Researcher: The target is peptide methionine sulfoxide reductase MsrB.

Target sequence: MGNSENGGAGAARHPGYDLAPPGDAQRAALVDALSEEERRVLLHHGTEAPFCGVFLDNKHEGTYCCRLCGLPLFRSSAKFDSGTGWPSFFAPFDPAHVRRLHDRSHGMERTEIVCARCGSHLGHVFPDGPPPTFERHCLNSVSLSFVDRGAPWPDPLRRGGAEAASAD

Starting binder: SDDDDDDDGSADAIVARLKEFLRDVRESPIDDEEEAEAYMEGLEELVRLIRKAFKDDDGDFEAAKLADDLVYMIRRELRKKLAEALDD

The predicted pose of the binder on its target:
């Protein structure tokens, strides 16, 4: 019986999360709460130390959300062991929740991925991953927060309603 | 990474060697299992050296991630070529 009684039509599986970016003042407040390491990665395209990220070996069921704005980005069911020092996923929570940017840093062409809502740096995506997508989304743990199945979504933008419903 | 050639044993040198390795693998007509396995062994030795070097050189985590991404690419290419060689 635990269906979507409280939200709009099918909140946990509805097509819409509010992807409008945070306003300047709201963003500034969220940034002020970040650690220096979180700012370096999320805002300045830094990379966390290898094999030190808290989600590298996380096997719990749930959803990885944007550390800054709370948008769901990856499900635990898409996580796989890549043998690298960073957590890897073969698919995003919703393709519309990540944005792809061209990256030519360090003399190599890569595809950067950022949170589609707030623009925070997440990592990179490569076309060398496992089925079914054959993609490898390689993320910084610092860019993510983890929400156990059934727990309420983080709502740091205070948008309420269907988006504040429980994680599936 | 630094501003010039003073640190040529650094992260930049490691990344350059990995880029060359990837190119070599992509361009090589790896025709049999023994050749593919030799490349795999060479890569794993390089990986051990890379992991040791980055453990001792705190703070260049961008280069470390790029190196790991390159290693992943090389392993995928080698596994593909090994599978093709065994399929014949």
């Amino acid at each position: 019986m635990g269906n979507s009684e409280n939200g709009g039509a099918g909140a946990a599986r509805h097509p819409g999360y509010d992807l409008a970016p945070p306003g300047d003042a709201q963003r500034a407040a969220l940034v002020d709460a970040l650690s220096e390491e979180e700012r370096r990665v999320l805002l300045h395209h830094g990379t966390e130390a290898p094999f030190c990220g808290v989600f590298l070996d996380n096997k719990h069921e749930g959803t990885y959300c944007c550390r800054l704005c709370g948008l769901p980005l990856f499900r635990s069911s898409a996580k796989f062991d890549s043998g690298t020092g960073w957590p890897s996923f073969f698919a995003p929570f919703d393709p519309a929740h990540v944005r792809r940017l061209h990256d030519r840093s360090h003399g190599m062409e890569r595809t950067e991925i950022v949170c589609a809502r707030c623009g925070s740096h997440l990592g990179h995506v490569f076309p060398d991953g496992p089925p079914p997508t054959f993609e490898r989304h390689c993320l910084n743990s610092v860019s993510l927060s983890f929400v156990d199945r059934g727990a309420p979504w983080p709502d740091p933008l205070r948008r309420g309603g269907a988006e504040a419903a429980s994680a599936d | 990474s630094d501003d010039d050639d003073d640190d040529d044993g650094s992260a930049d040198a490691i990344v350059a060697r990995l880029k060359e390795f990837l190119r070599d693998v992509r361009e090589s007509p790896i025709d049999d299992e023994e050749e593919a396995e030799a490349y795999m062994e060479g890569l794993e030795e390089l990986v051990r050296l890379i992991r040791k070097a980055f453990k001792d050189d705190d703070g260049d985590f961008e280069a470390a991630k790029l190196a790991d991404d390159l290693v992943y690419m090389i392993r995928r290419e080698l596994r593909k070529k090994l599978a093709e060689a065994l399929d014949d």

Modeller: All structures and outcomes here come from computation, not experiment.

Researcher: If the binder carries L66->P + D68->E + L70->F, all in helix 4, does binding get stronger?

Modeller: No, it is predicted to weaken. Neither design has a reliable placement on the target, so contacts are unknown, but proline may disrupt the helix.

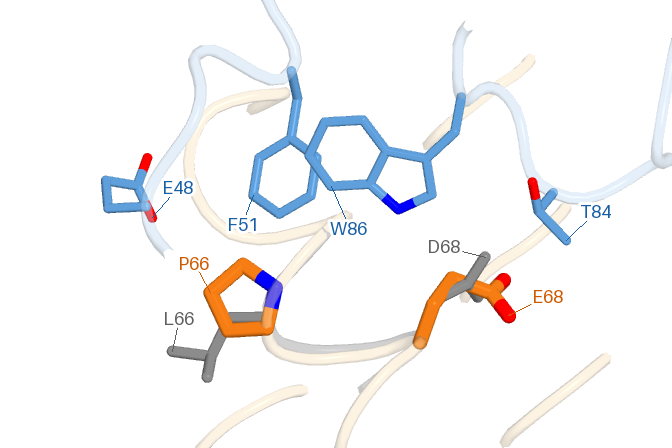
L66->P + D68->E near target F51, T84 and W86, with the old binder overlaid on the new pose (old side chains gray, new orange, target blue). The close-ups each come from a single predicted structure, whose polar contacts are dashed; the text follows the consensus of the predictions, so the two can differ.

Researcher: Would you expect R51->H in helix 3, with E62->F + M73->R in helix 4, to destabilise the complex?

Modeller: Yes, it is likely destabilised. The placement remains too uncertain to say why.

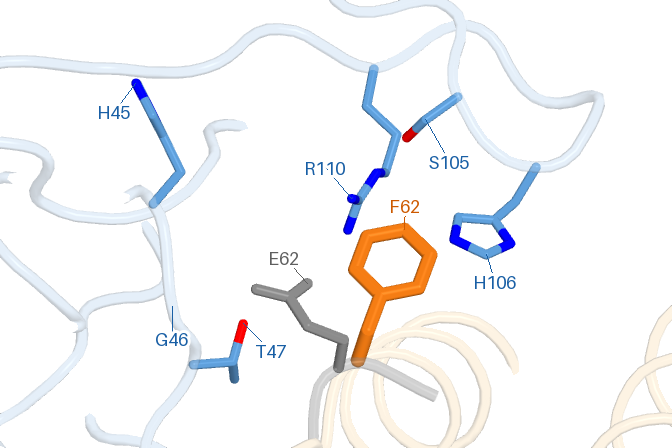
E62->F beside target T47, H106 and R110.

Researcher: Is E37->R + F61->N + K65->Y, spanning helices 3 and 4, stronger, weaker or unchanged?

Modeller: About unchanged in predicted binding, and still without a trustworthy pose.

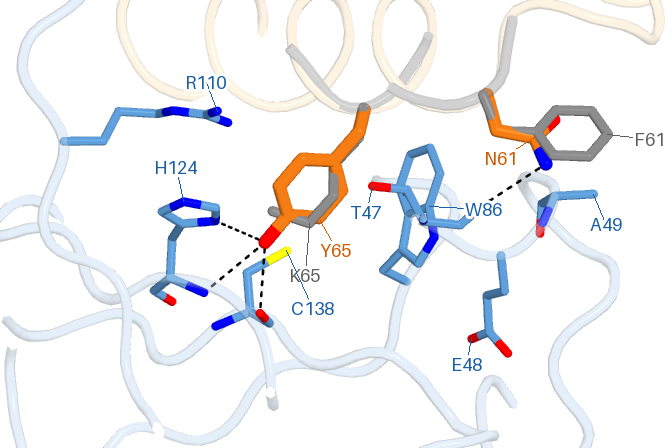
K65->Y + F61->N near target T47, W86 and H124.

Researcher: Does F61->N alone strengthen binding?

Modeller: No, predicted binding stays about the same, suggesting that this ring adds little to the starting binder.

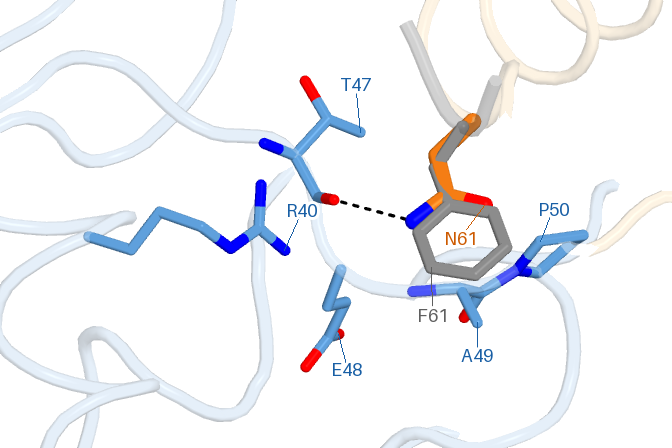
F61->N beside target T47, E48, A49 and P50.

Researcher: Would R51->Q + F61->Y + L66->P destabilise the complex?

Modeller: Yes, that is the prediction. There are no dependable contacts to interpret, though both variants with proline in helix 4 fare worse.

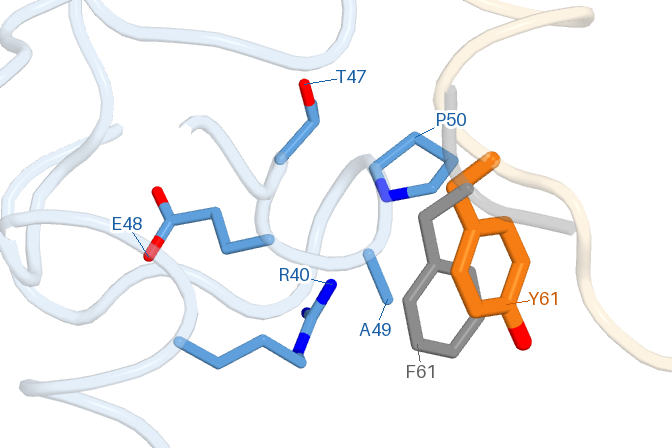
F61->Y beside target T47, E48, A49 and P50.

Researcher: How would you class F61->H + Y72->E + M73->Q in helix 4?

Modeller: As a weaker predicted binder. Losing hydrophobic surface may hurt, but the pose is unresolved. The starting binder remains the working design.

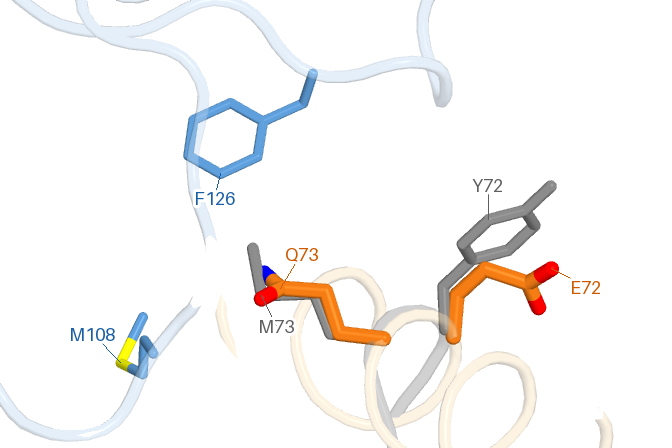
Y72->E + M73->Q near target M108 and F126, with the old binder overlaid on the new pose.

Researcher: With K19->I in helix 2 and K65->Y + R76->T in helix 4, does binding strengthen?

Modeller: Yes, the predicted gain is large, and this becomes the working design. It now adopts a definite pose. Binder Y65 nestles against target T47, W86, H124 and C138, hydrogen bonding to H124 and to the backbones of H124 and C138. Binder T76 meets target D128, while I19 makes no consistent contact. The tyrosine looks like an anchor, but it brought no gain alongside E37->R + F61->N, so the accompanying substitutions probably matter.

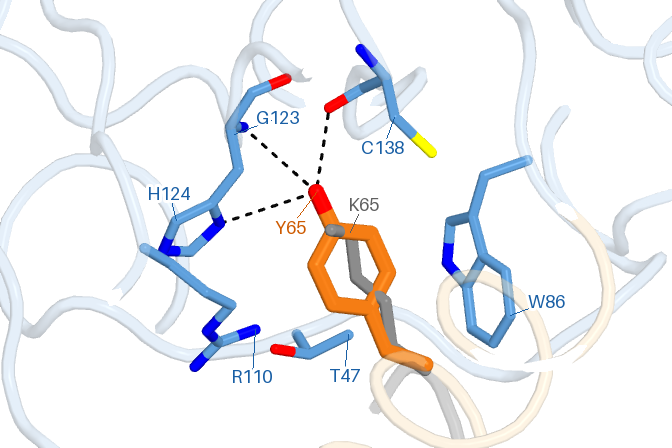
K65->Y among target T47, W86, H124 and C138.

Researcher: Would A63->L + D68->F + Y72->F, in helix 4, destabilise that complex?

Modeller: Beforehand, binder A63 has no regular partner. D68 touches target T84 and W86 and hydrogen bonds to the G85 backbone, and Y72 lies against target F80, S82, T84, D128 and R136. The complex is likely stabilised, and all three substitutions carry forward. L63 reaches target H106, F68 trades the hydrogen bond for contact with target F51, and F72 loses target F80. A ring plausibly suits the aromatic F51 and W86 better than a carboxylate, though its effect isn't isolated.

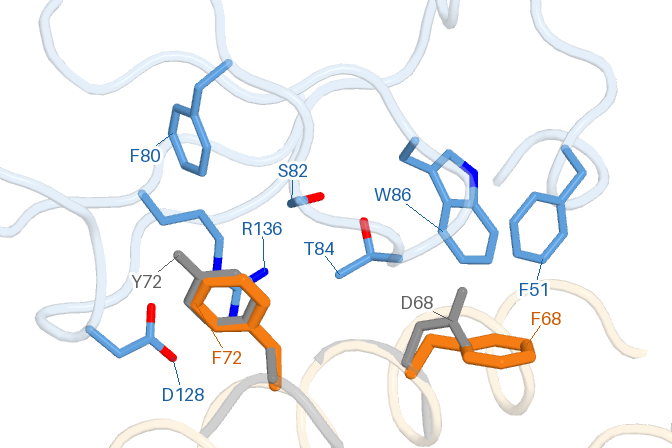
Y72->F + D68->F near target F51, T84, W86 and R136.

Researcher: Binder F68 now touches target F51, T84 and W86. Is F68->I stronger, weaker or unchanged?

Modeller: Much weaker in the prediction, and the pose becomes uncertain. Hydrophobicity alone seems insufficient: branched isoleucine probably cannot cover the surface a flat ring does.

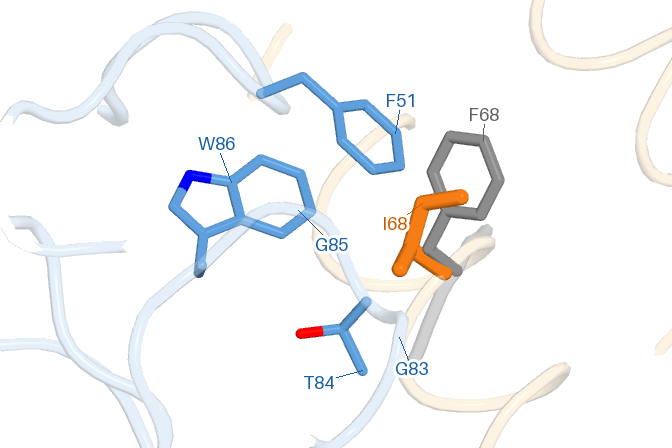
F68->I beside target F51, T84 and W86.

Researcher: Binder D69, in helix 4, touches target F126 and forms a salt bridge with R136. Does D69->S strengthen binding?

Modeller: No, predicted binding stays about level. Serine keeps the F126 contact, binder Y65 also reaches F126, and binder L66 loses target R110. The salt bridge appears dispensable.

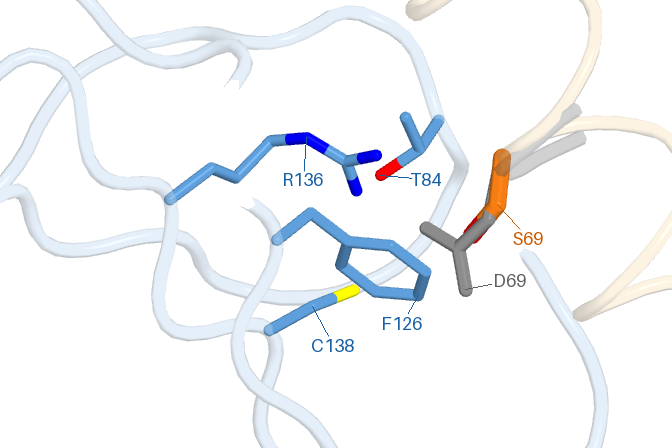
D69->S beside target F126 and R136.

Researcher: Would L63->F + F68->L + F72->Q destabilise the complex? It replaces the leucine on target H106 and both rings around target T84.

Modeller: Yes, likely by a lot. F63 keeps H106, but L68 loses target F51, and Q72 loses target S82 and D128. New backbone hydrogen bonds, from binder D69 to target R136 and binder M73 to target D128, apparently cannot replace the aromatic packing.

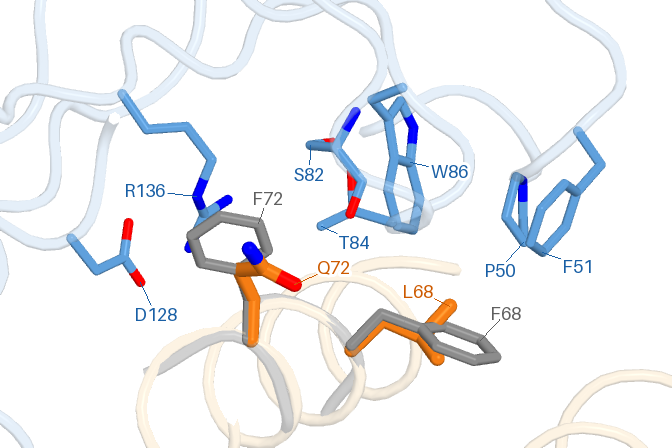
F72->Q + F68->L near target F51, S82, W86 and D128.

Researcher: Where does I19->W + Y65->Q + T76->Y fall?

Modeller: In the working design, I19 now touches target M108, Y65 sits by target H124, and T76 meets target D128. The variant is predicted to bind far more weakly. W19 and Y76 keep their partners, but Q65 retains only target T47 and W86, losing both backbone hydrogen bonds. That is the likeliest cause, although contacts also shift elsewhere.

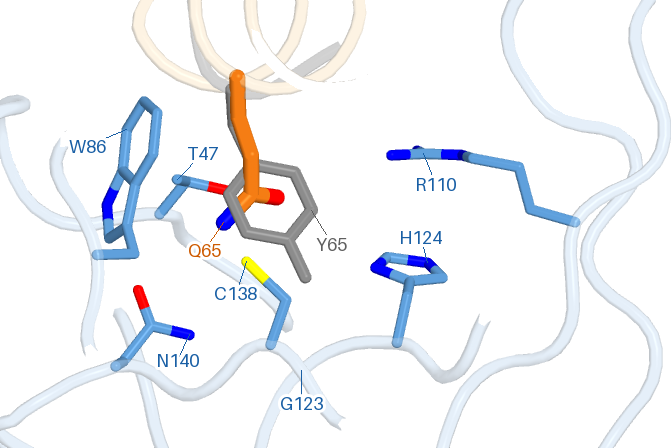
Y65->Q among target T47, W86, H124 and C138.

Researcher: Would F61->N + L66->V + F72->Y strengthen binding?

Modeller: Binder F61 lies along target T47 to P50, L66 touches target H106, M108 and R110, and F72 touches target S82, T84, D128 and R136. Predicted binding hardly moves. N61 loses P50 but hydrogen bonds to the T47 backbone, V66 keeps only H106, and Y72 adds target F80. Gains and losses may cancel.

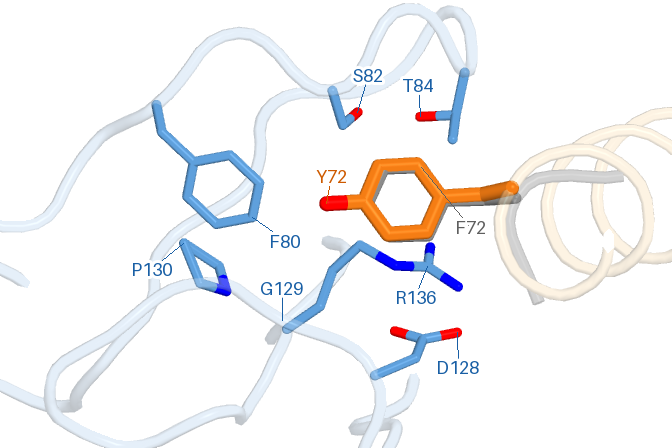
F72->Y near target F80, S82, D128 and R136.

Researcher: Do you expect E62->T + Y65->L + D69->I to destabilise the complex?

Modeller: Binder E62 hydrogen bonds to target T47, touches H106 and pairs with the charge of R110. Y65 holds the target backbone, and D69 pairs with target R136. Yes, severe destabilisation is predicted, leaving no reliable pose. Removing so many polar interactions together probably explains it; leucine, for one, has no hydroxyl to offer.

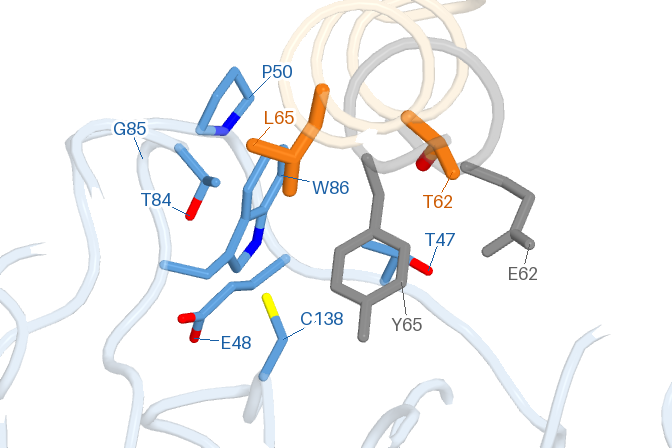
Y65->L + E62->T near target T47, W86 and C138, with the variant overlaid on the earlier pose.

Researcher: Is L63->H + A64->L + T76->N stronger, weaker or unchanged?

Modeller: Binder L63 and T76 touch target H106 and D128 respectively, while A64, in the same helix, grazes target P50 and W86. The prediction is weaker binding. H63 keeps H106, L64 gains no packing despite its bulk, and N76 only brushes D128. That loosening may contribute, but the contacts don't settle it.

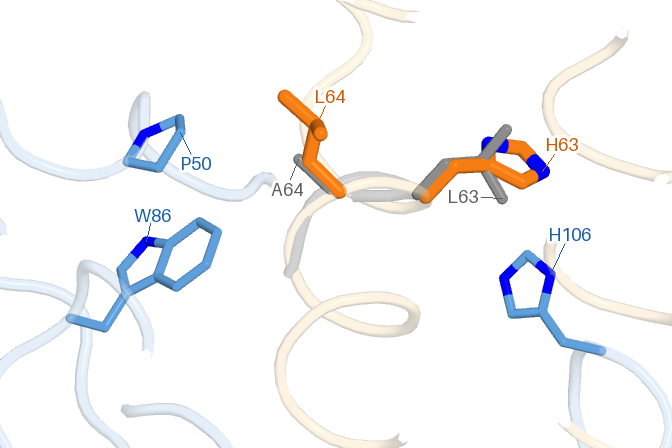
A64->L + L63->H near target P50, W86 and H106.

Researcher: Does F61->N + E62->D + F72->Y strengthen binding? The old residues' target partners include P50, R110 and D128, respectively.

Modeller: No, expected binding is about the same. N61 again swaps P50 for a hydrogen bond to the target T47 backbone, and Y72 adds target F80. The shorter D62 keeps its T47 hydrogen bond but loses target H106 and R110, so this salt bridge also seems expendable in this combination.

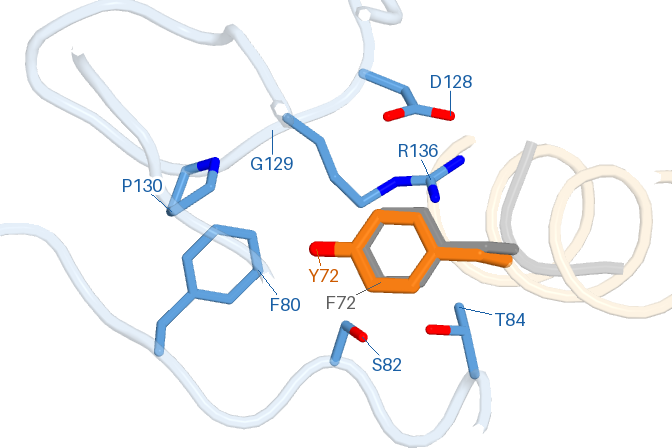
F72->Y beside target F80, T84, D128 and R136.

Researcher: Would D69->N destabilise the complex, given the aspartate's contact with target F126 and salt bridge to R136?

Modeller: No, the complex is likely stabilised, and this becomes the working design. N69 stays against F126 and hydrogen bonds to R136. A neutral amide may cost less to remove from water than a carboxylate. Serine also sheds the charge but lacks the R136 bond, which could explain why it only breaks even.

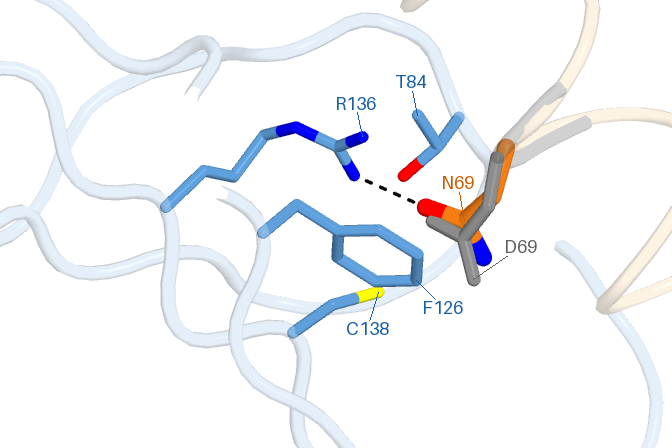
D69->N beside target F126 and R136.

Researcher: How would you class F61->N + L63->V + M73->F?

Modeller: Binder F61 covers target T47 to P50, L63 now only skims target H106, and M73 rests on target F126. This is a weaker predicted binder. N61 behaves as before, V63 has no lasting contact, and F73 leaves F126 for target P127 and D128. Since F61->N is tolerated elsewhere, the other two substitutions are likelier causes.

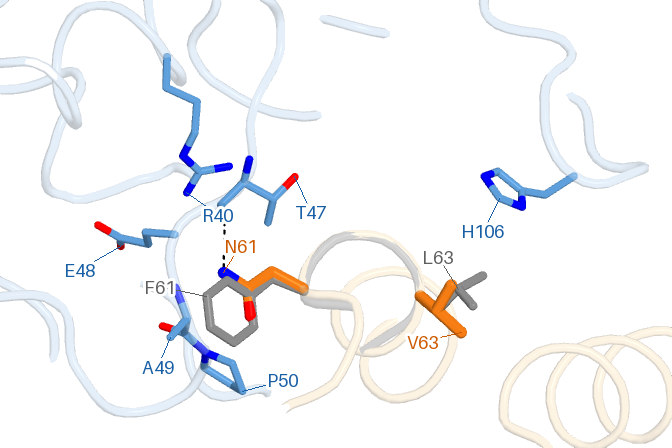
F61->N + L63->V near target T47, P50 and H106.

Researcher: Which design is best overall?

Modeller: The one carrying K19->I + A63->L + K65->Y + D68->F + D69->N + Y72->F + R76->T. It has a confidently modelled interface and is predicted to bind far better than the start.

Final binder: SDDDDDDDGSADAIVARLIEFLRDVRESPIDDEEEAEAYMEGLEELVRLIRKAFKDDDGDFELAYLAFNLVFMIRTELRKKLAEALDD

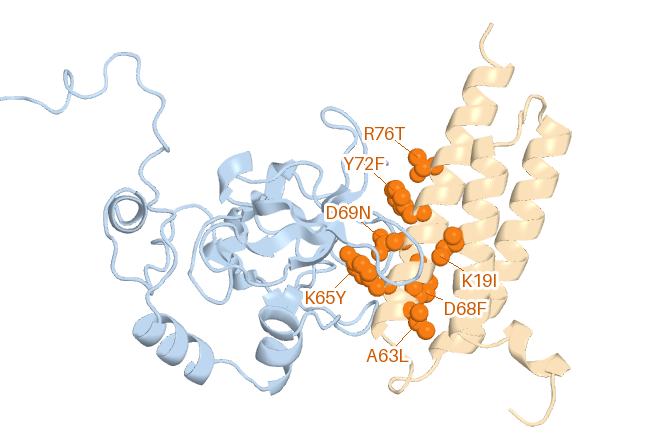
The final complex, with the target pale blue, the binder pale orange and side chains that differ from the start as orange spheres.

Researcher: What does this target want from a binder?

Modeller: The predictions favor an interface carried by helix 4 and its aromatic side chains. Tyrosine at binder position 65 packs by target W86 and hydrogen bonds to the H124 and C138 backbones. Phenylalanine at 68 spans target F51 and W86, and either phenylalanine or tyrosine at 72 covers target S82, T84, D128 and R136. At 69 they favor neutral asparagine, hydrogen bonded to target R136.

Around this core, binder I19, L66 and L70 meet target M108, M73 meets target F126, and T76 meets target D128. Position 61 tolerates asparagine, and 62 appears to accept aspartate. The predictions argue against isoleucine at 68 and, from combined substitutions only, against proline in helix 4, replacing M73, or giving up the rings at 65 and 72.